# Antibody Fv design against an AraC-type domain

The target is an AraC-type arabinose-binding/dimerisation domain-containing protein from Balneolales. Its site combines hydrophobic strand residues with loops carrying both acidic and basic side chains.

Target sequence: MAVRCEITYPSGDQFPERGILSETVHKNDHTALVVMHLAPGEELNEHTSKFPVWIQTMDGQGVLKTPTEEHEMRPGTWIFLNPSEEHAVYPSGDRILRFALVIMK

Starting Fv: VH: QVQLQESGPGLVKPSETLSLTCTVSGGSGRSYRVSWVRQPPGKGLEWIGYINSGGGAYYNPSLKSRLTISVDMSKSQFSLTLSSATAADTAVYYCARPGPKSYVNNLGYWGQGTLVTVSS VL: DIVMTQSPLSLPVTPGEPASISCRSSQSLENEYDENDLAWYLQKPGQSPQLLIYLASKRASGVPDRFSGSGSGTDFTLKISRVEAEDVGVYYCMQYLEQPLTFGQGTRLEIK

Backbone model:
Amino acid sequence: MAVRCEITYPSGDQFPERGILSETVHKNDHTALVVMHLAPGEELNEHTSKFPVWIQTMDGQGVLKTPTEEHEMRPGTWIFLNPSEEHAVYPSGDRILRFALVIMK
Amino acid sequence: QVQLQESGPGLVKPSETLSLTCTVSGGSGRSYRVSWVRQPPGKGLEWIGYINSGGGAYYNPSLKSRLTISVDMSKSQFSLTLSSATAADTAVYYCARPGPKSYVNNLGYWGQGTLVTVSS
Amino acid sequence: DIVMTQSPLSLPVTPGEPASISCRSSQSLENEYDENDLAWYLQKPGQSPQLLIYLASKRASGVPDRFSGSGSGTDFTLKISRVEAEDVGVYYCMQYLEQPLTFGQGTRLEIK
Repeated sequence: MAVRCEITYPSGDQFPERGILSETVHKNDHTALVVMHLAPGEELNEHTSKFPVWIQTMDGQGVLKTPTEEHEMRPGTWIFLNPSEEHAVYPSGDRILRFALVIMK
Repeated sequence: QVQLQESGPGLVKPSETLSLTCTVSGGSGRSYRVSWVRQPPGKGLEWIGYINSGGGAYYNPSLKSRLTISVDMSKSQFSLTLSSATAADTAVYYCARPGPKSYVNNLGYWGQGTLVTVSS
Repeated sequence: DIVMTQSPLSLPVTPGEPASISCRSSQSLENEYDENDLAWYLQKPGQSPQLLIYLASKRASGVPDRFSGSGSGTDFTLKISRVEAEDVGVYYCMQYLEQPLTFGQGTRLEIK
């Protein structure tokens, strides 16, 4: 089968209560699709990826920061990160921040 | 510079509640986790659980039924209680928080630790 | 829970000689970025643990370059190229891929 179809979180109100969860939806030699869940009060500290990454905000609000830039994350926002770009993610508001990571290997 | 300091009683009687406080100072104003770790004398390290700045907590299943971790962010104080203490709970208790460059789970900054002895 | 197993548990070393400590996990520690969520700590006598290595191979700030970490998946190694007297203590590996966080049993490094 050459096609893979995944459906995740069609309702924005159902989510785990844990602080930070990563859910690998699919992973192979070419890509990884991960959904991240950050509860209010959590953050992803300064980090880099050795792969290019698209980040798409699915639900909630937050901020992605680099050493030189700051980008709001709202449902529908797409952010591209080159390999080795430092970034951190901070939820804002009182809802979970949910976003997809598309890791391109 | 991030600093963590544990405080609490050194001696707890069996069946009573063990209570500790961790005060965190320094660092940015950003949200973060504080974890608790314990070490019985002469033995290894055991992760107890964490709490985030918004009050969400995760407990090690081995202790979950007796454990409460709480936070007062206005004082940067993180508290641990462990009910129905036994001699097996005698340990040095540490609080710790994530260091840079590795999502939230590593334990980069540690307090000095405080010994709690549970003795009849 | 991910079980972490260290060997040896006791490691006497002559000053100036290399040392090597093994850590094995009950399941892969590889995360979604193909990095390994493994840390090494040193607890010197009477002190709190201090972070030496994170992501299996990266030295924490201030850690001398005689310390190095390697390995992937389930097998990891901490090496000290030349042991000094200040390196005495107990070394722990820890996985931080998933909760609960778990430590190895510790390796006590001694001089002589």

Residues are numbered sequentially along each chain, not by an antibody scheme. All structures and binding outcomes here are computed, not measured. Each variant is built on and compared with the baseline, the best design so far.

## 1. Light-chain positions 33 and 35

Light-chain Y to R at position 33, with E to K at position 35, is predicted to destabilize the complex. In the baseline, CDR-L1 Y33 rests against target S49 and I103, while light-chain E35 has no stable partner. The variant cannot be placed reliably. Lost aromatic packing may contribute, as may added positive charge near target K50.

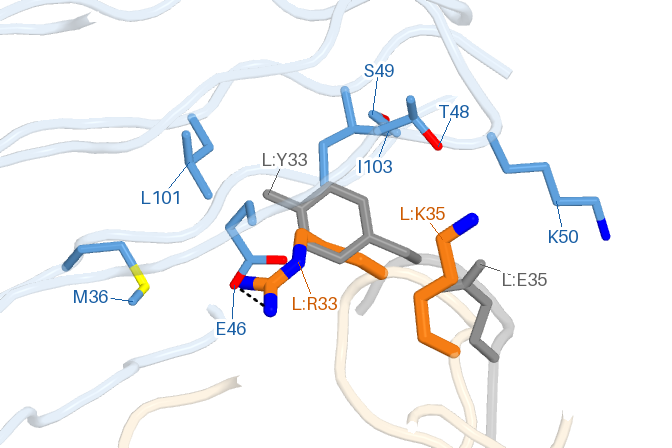
Light-chain Y to R at position 33 and E to K at position 35 are shown with old side chains gray, new ones orange, and target residues, including S49, K50 and I103, blue. These views use one predicted model apiece and draw its polar contacts as dashes; the discussion ignores those that don't recur across predictions.

## 2. Heavy-chain position 102 and light-chain position 35

With heavy-chain S to K at position 102 and light-chain E to N at position 35, predicted binding is much stronger. Light-chain N35 gains a hydrogen bond to the target T48 backbone, while heavy-chain 102 only trades a glancing contact with target E46 for one with N45.

The Fv also shifts: heavy-chain Y58 meets target G19, and heavy-chain R30 leaves target K65, possibly easing repulsion. Neither mutation can be credited alone, and both carry forward.

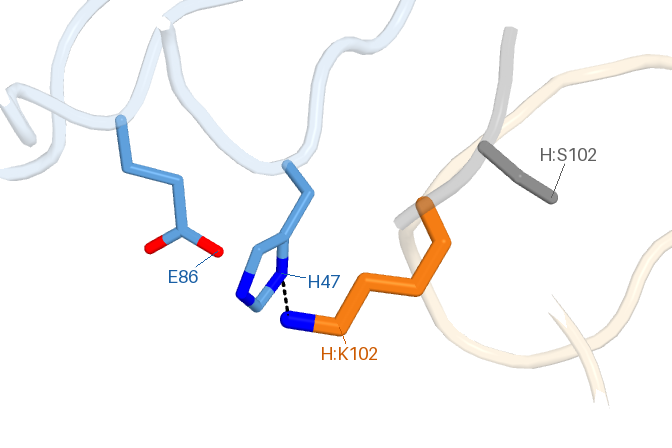
Heavy-chain S to K at position 102 is shown with target H47 and E86.

## 3. Heavy-chain positions 56 and 103

The variant with heavy-chain G to N at position 56 and Y to G at position 103 outperforms the baseline in silico. Previously unengaged, position 56 now hydrogen-bonds to the target P40 backbone. Position 103 gives up packing against target E46 and only grazes N45 and E46. The new bond, a less crowded CDR-H3, or both may help. Both mutations are kept.

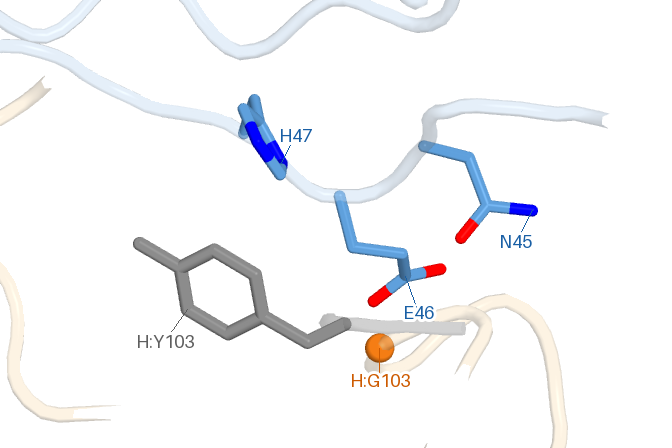
Heavy-chain Y to G at position 103 appears with target N45, E46 and H47.

## 4. Heavy-chain positions 33 and 103

Heavy-chain R to Y at position 33 plus G to W at position 103 makes predicted binding much weaker. The arginine's salt bridge to target E42 disappears, and tyrosine finds no lasting contact. Tryptophan packs against target E46 and E86, but this apparently cannot replace the charge pair, and its bulk may itself be unfavorable.

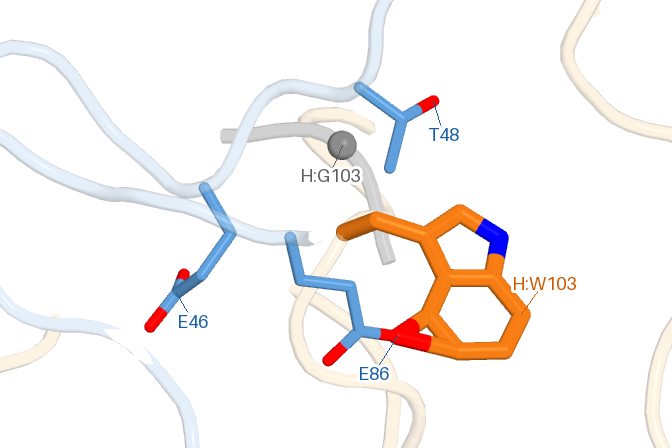
Heavy-chain G to W at position 103 is shown with target E46, T48 and E86, with the old binder overlaid on the new pose.

## 5. Heavy-chain position 53 and light-chain position 32

Combining heavy-chain S to I at position 53 with light-chain E to K at position 32 is predicted to destabilize the complex greatly. Isoleucine retains the backbone bond to target G41 but lacks serine's hydrogen-bonding hydroxyl. Lysine keeps the glutamate's contact with target V34 but loses M36 and L101. Either loss could matter.

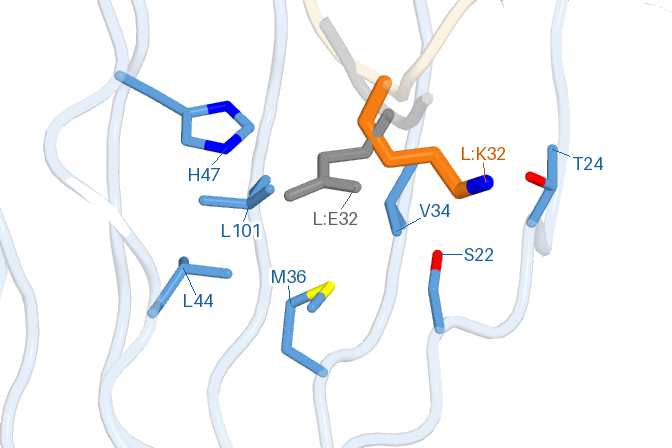
Light-chain E to K at position 32 appears with target S22, V34, M36 and L101.

## 6. Light-chain position 35

Light-chain N to D at position 35 is predicted to stabilize the complex. A salt bridge with target K50 replaces the hydrogen bond to the T48 backbone. Nearby, light-chain D34 engages target K50 and F51, and light-chain E32 exchanges packing against target M36 and L101 for a hydrogen bond to S22.

The original glutamate made no steady contact, so aspartate's shorter reach probably matters along with its charge. This variant becomes the baseline.

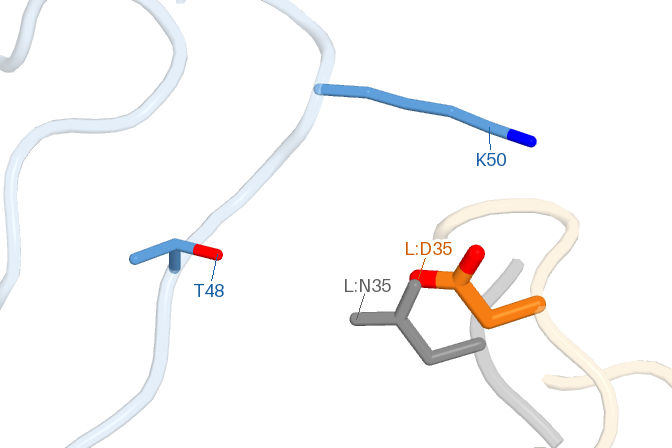
Light-chain N to D at position 35 is shown with target T48 and K50.

## 7. Light-chain position 35

With light-chain D to L at position 35, predicted binding is weaker. Leucine cannot pair with target K50 and merely brushes T48, while light-chain E32 and D34 lose their hydrogen bonds to target S22 and K50. A hydrophobic side chain seems poorly matched to this polar loop, and aspartate stays.

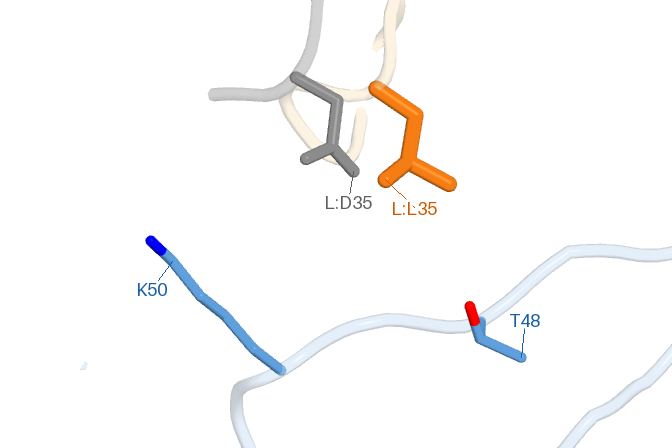
Light-chain D to L at position 35 is shown with target T48 and K50.

## 8. Heavy-chain position 50

Heavy-chain Y to P at position 50 underperforms by a wide margin in silico. The tyrosine hydrogen-bonds to the target R18 backbone and to E42, against which it also packs. No dependable binding mode emerges with proline, which lacks the aromatic ring and hydroxyl and might also distort CDR-H2.

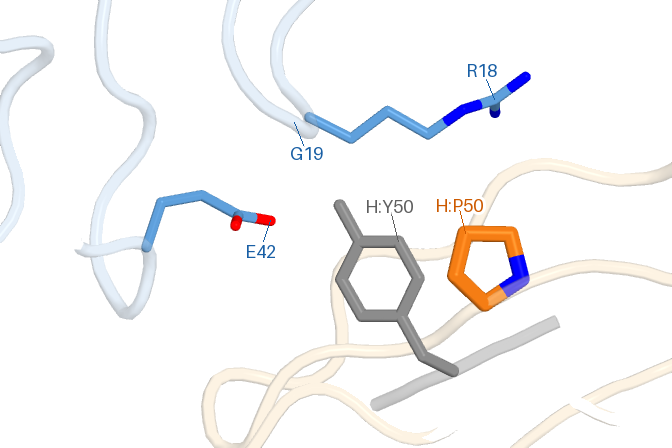
Heavy-chain Y to P at position 50 appears with target R18, G19 and E42.

## 9. Heavy-chain positions 58 and 101

After heavy-chain Y to R at position 58 and K to H at position 101, predicted binding is far weaker. In the baseline, the tyrosine lies across target E17, R18 and G19, and the lysine forms a salt bridge with target E86. The variant's placement is uncertain. Arginine may be repelled by target R18, and mostly neutral histidine probably pairs poorly with E86.

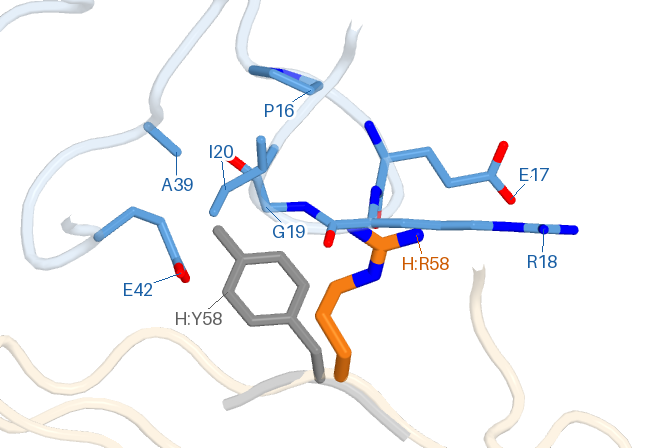
Heavy-chain Y to R at position 58 is overlaid on the earlier pose with target E17, R18 and G19.

## 10. Heavy-chain positions 30 and 32

Heavy-chain R to G at position 30 and Y to F at position 32 are together predicted to destabilize the complex sharply. Position 30 loses only a faint contact with target Y90, and either ring at 32 just grazes target E43. These contacts do not explain so large an effect.

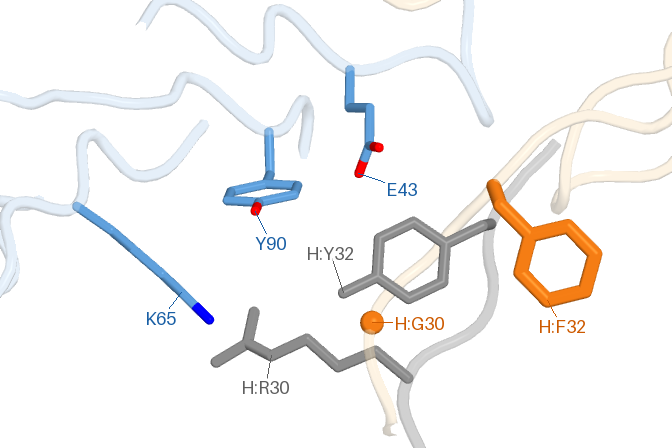
Heavy-chain R to G at position 30 and Y to F at position 32 appear with target E43, K65 and Y90.

## 11. Heavy-chain position 103 and light-chain position 99

Pairing heavy-chain G to N at position 103 with light-chain Q to Y at position 99 strongly underperforms in silico. The glycine's backbone bond to target N45 gives way to a marginal contact with H47. In CDR-L3, glutamine packs against and hydrogen-bonds to target R18, whereas tyrosine has no consistent partner. Heavy-chain Y50 and S53 also lose bonds to the target backbone, suggesting that the disruption spreads.

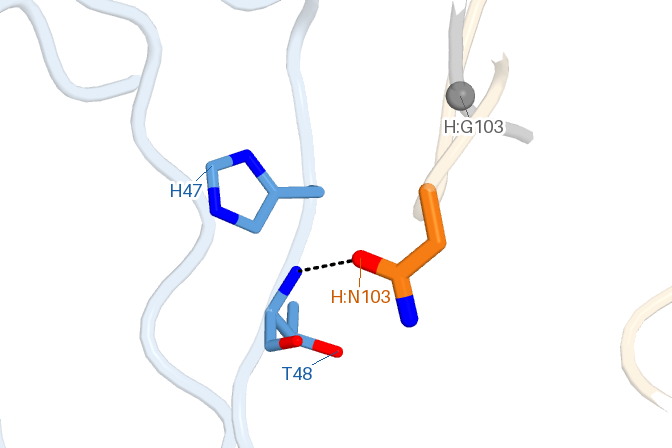
Heavy-chain G to N at position 103 is shown with target H47 and T48, with the old binder overlaid on the new pose.

## 12. Heavy-chain positions 50 and 53

Heavy-chain Y to S at position 50 with S to Y at position 53 leaves predicted binding much weaker. The baseline residues hydrogen-bond to target R18, E42 and G41, but the variant has no reliable orientation. Serine is probably too short to bridge R18 and E42, and tyrosine may crowd G41.

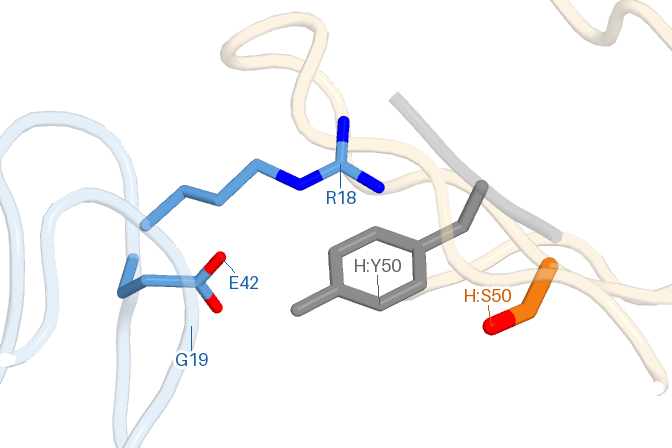
Heavy-chain Y to S at position 50 appears with target R18, G19 and E42.

## 13. Heavy-chain position 33

Heavy-chain R to K at position 33 underperforms the baseline in silico. Lysine preserves the salt bridge to target E42 and adds packing against E43. However, heavy-chain V104 leaves target E43, and heavy-chain Y50 and light-chain E32 lose hydrogen bonds to target R18 and S22. Arginine's broad guanidinium group may hold a geometry that charge alone cannot.

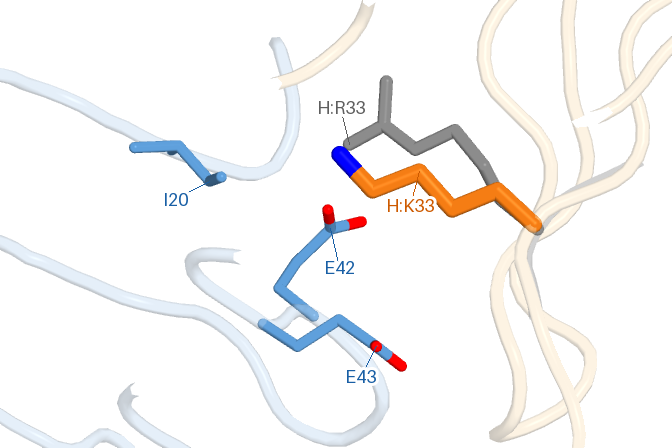
Heavy-chain R to K at position 33 is shown with target I20, E42 and E43.

## 14. Heavy-chain positions 54 and 101

Heavy-chain G to F at position 54 plus K to Y at position 101 is predicted to destabilize the complex severely. Where glycine only skims target G41, phenylalanine covers P40, G41 and D94. Position 101 loses its salt bridge to target E86, however, and hydrogen bonds to target R18 and G41 break elsewhere. The extra packing apparently cannot compensate.

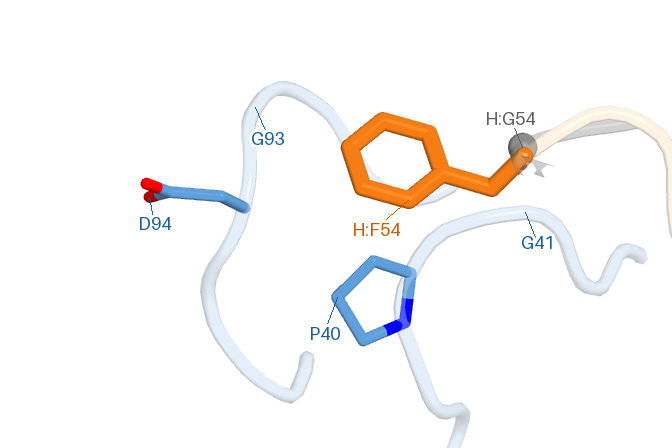
Heavy-chain G to F at position 54 appears with target P40, G41, G93 and D94.

## 15. Heavy-chain position 52

With heavy-chain N to K at position 52, predicted binding is far weaker. Asparagine nestles against target G41 and E42, hydrogen-bonding to E42 and the P40 backbone. The lysine variant cannot be positioned with confidence. Although its charge complements target E42, lysine is probably too long to reproduce that compact network.

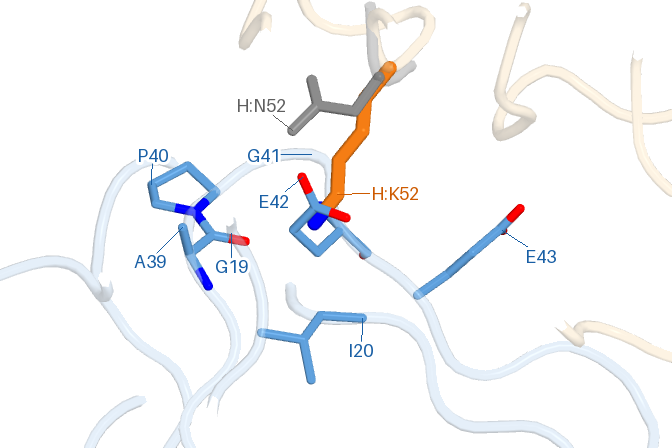
Heavy-chain N to K at position 52 is overlaid on the earlier pose with target P40, G41 and E42.

## What the predictions favor

Variant 6 is the best overall, with much stronger predicted binding than the start. It carries heavy-chain N56, K102 and G103 and light-chain D35.

Final Fv: VH: QVQLQESGPGLVKPSETLSLTCTVSGGSGRSYRVSWVRQPPGKGLEWIGYINSGGNAYYNPSLKSRLTISVDMSKSQFSLTLSSATAADTAVYYCARPGPKKGVNNLGYWGQGTLVTVSS VL: DIVMTQSPLSLPVTPGEPASISCRSSQSLENEYDDNDLAWYLQKPGQSPQLLIYLASKRASGVPDRFSGSGSGTDFTLKISRVEAEDVGVYYCMQYLEQPLTFGQGTRLEIK

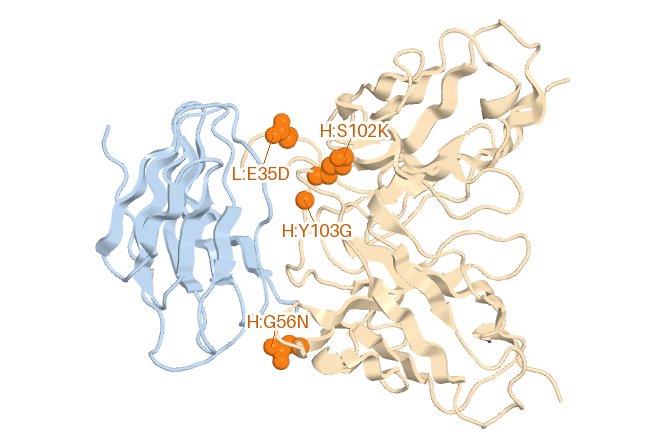
The final complex shows the target in pale blue, the binder in pale orange and the mutated side chains as orange spheres.

The predictions favor a close polar fit around target P40, G41 and E42: arginine at heavy-chain 33, tyrosine at 50, and short hydrogen-bonding side chains at 52, 53 and 56. Facing target K27, K50 and K105, they favor short acidic side chains at light-chain 34 and 35, although only 35 is tested.

Paired mutations suggest, less directly, keeping aromatic heavy-chain Y58 and polar light-chain Q99 near target R18, positive heavy-chain K101 opposite target E86, and small heavy-chain G103 beside target N45. Similar evidence supports retaining heavy-chain R30, Y32 and K102 and light-chain E32 and Y33.

The modelled results argue against adding positive charge to CDR-L1, trading salt bridges for hydrophobic bulk, or assuming that any basic side chain suits target E42.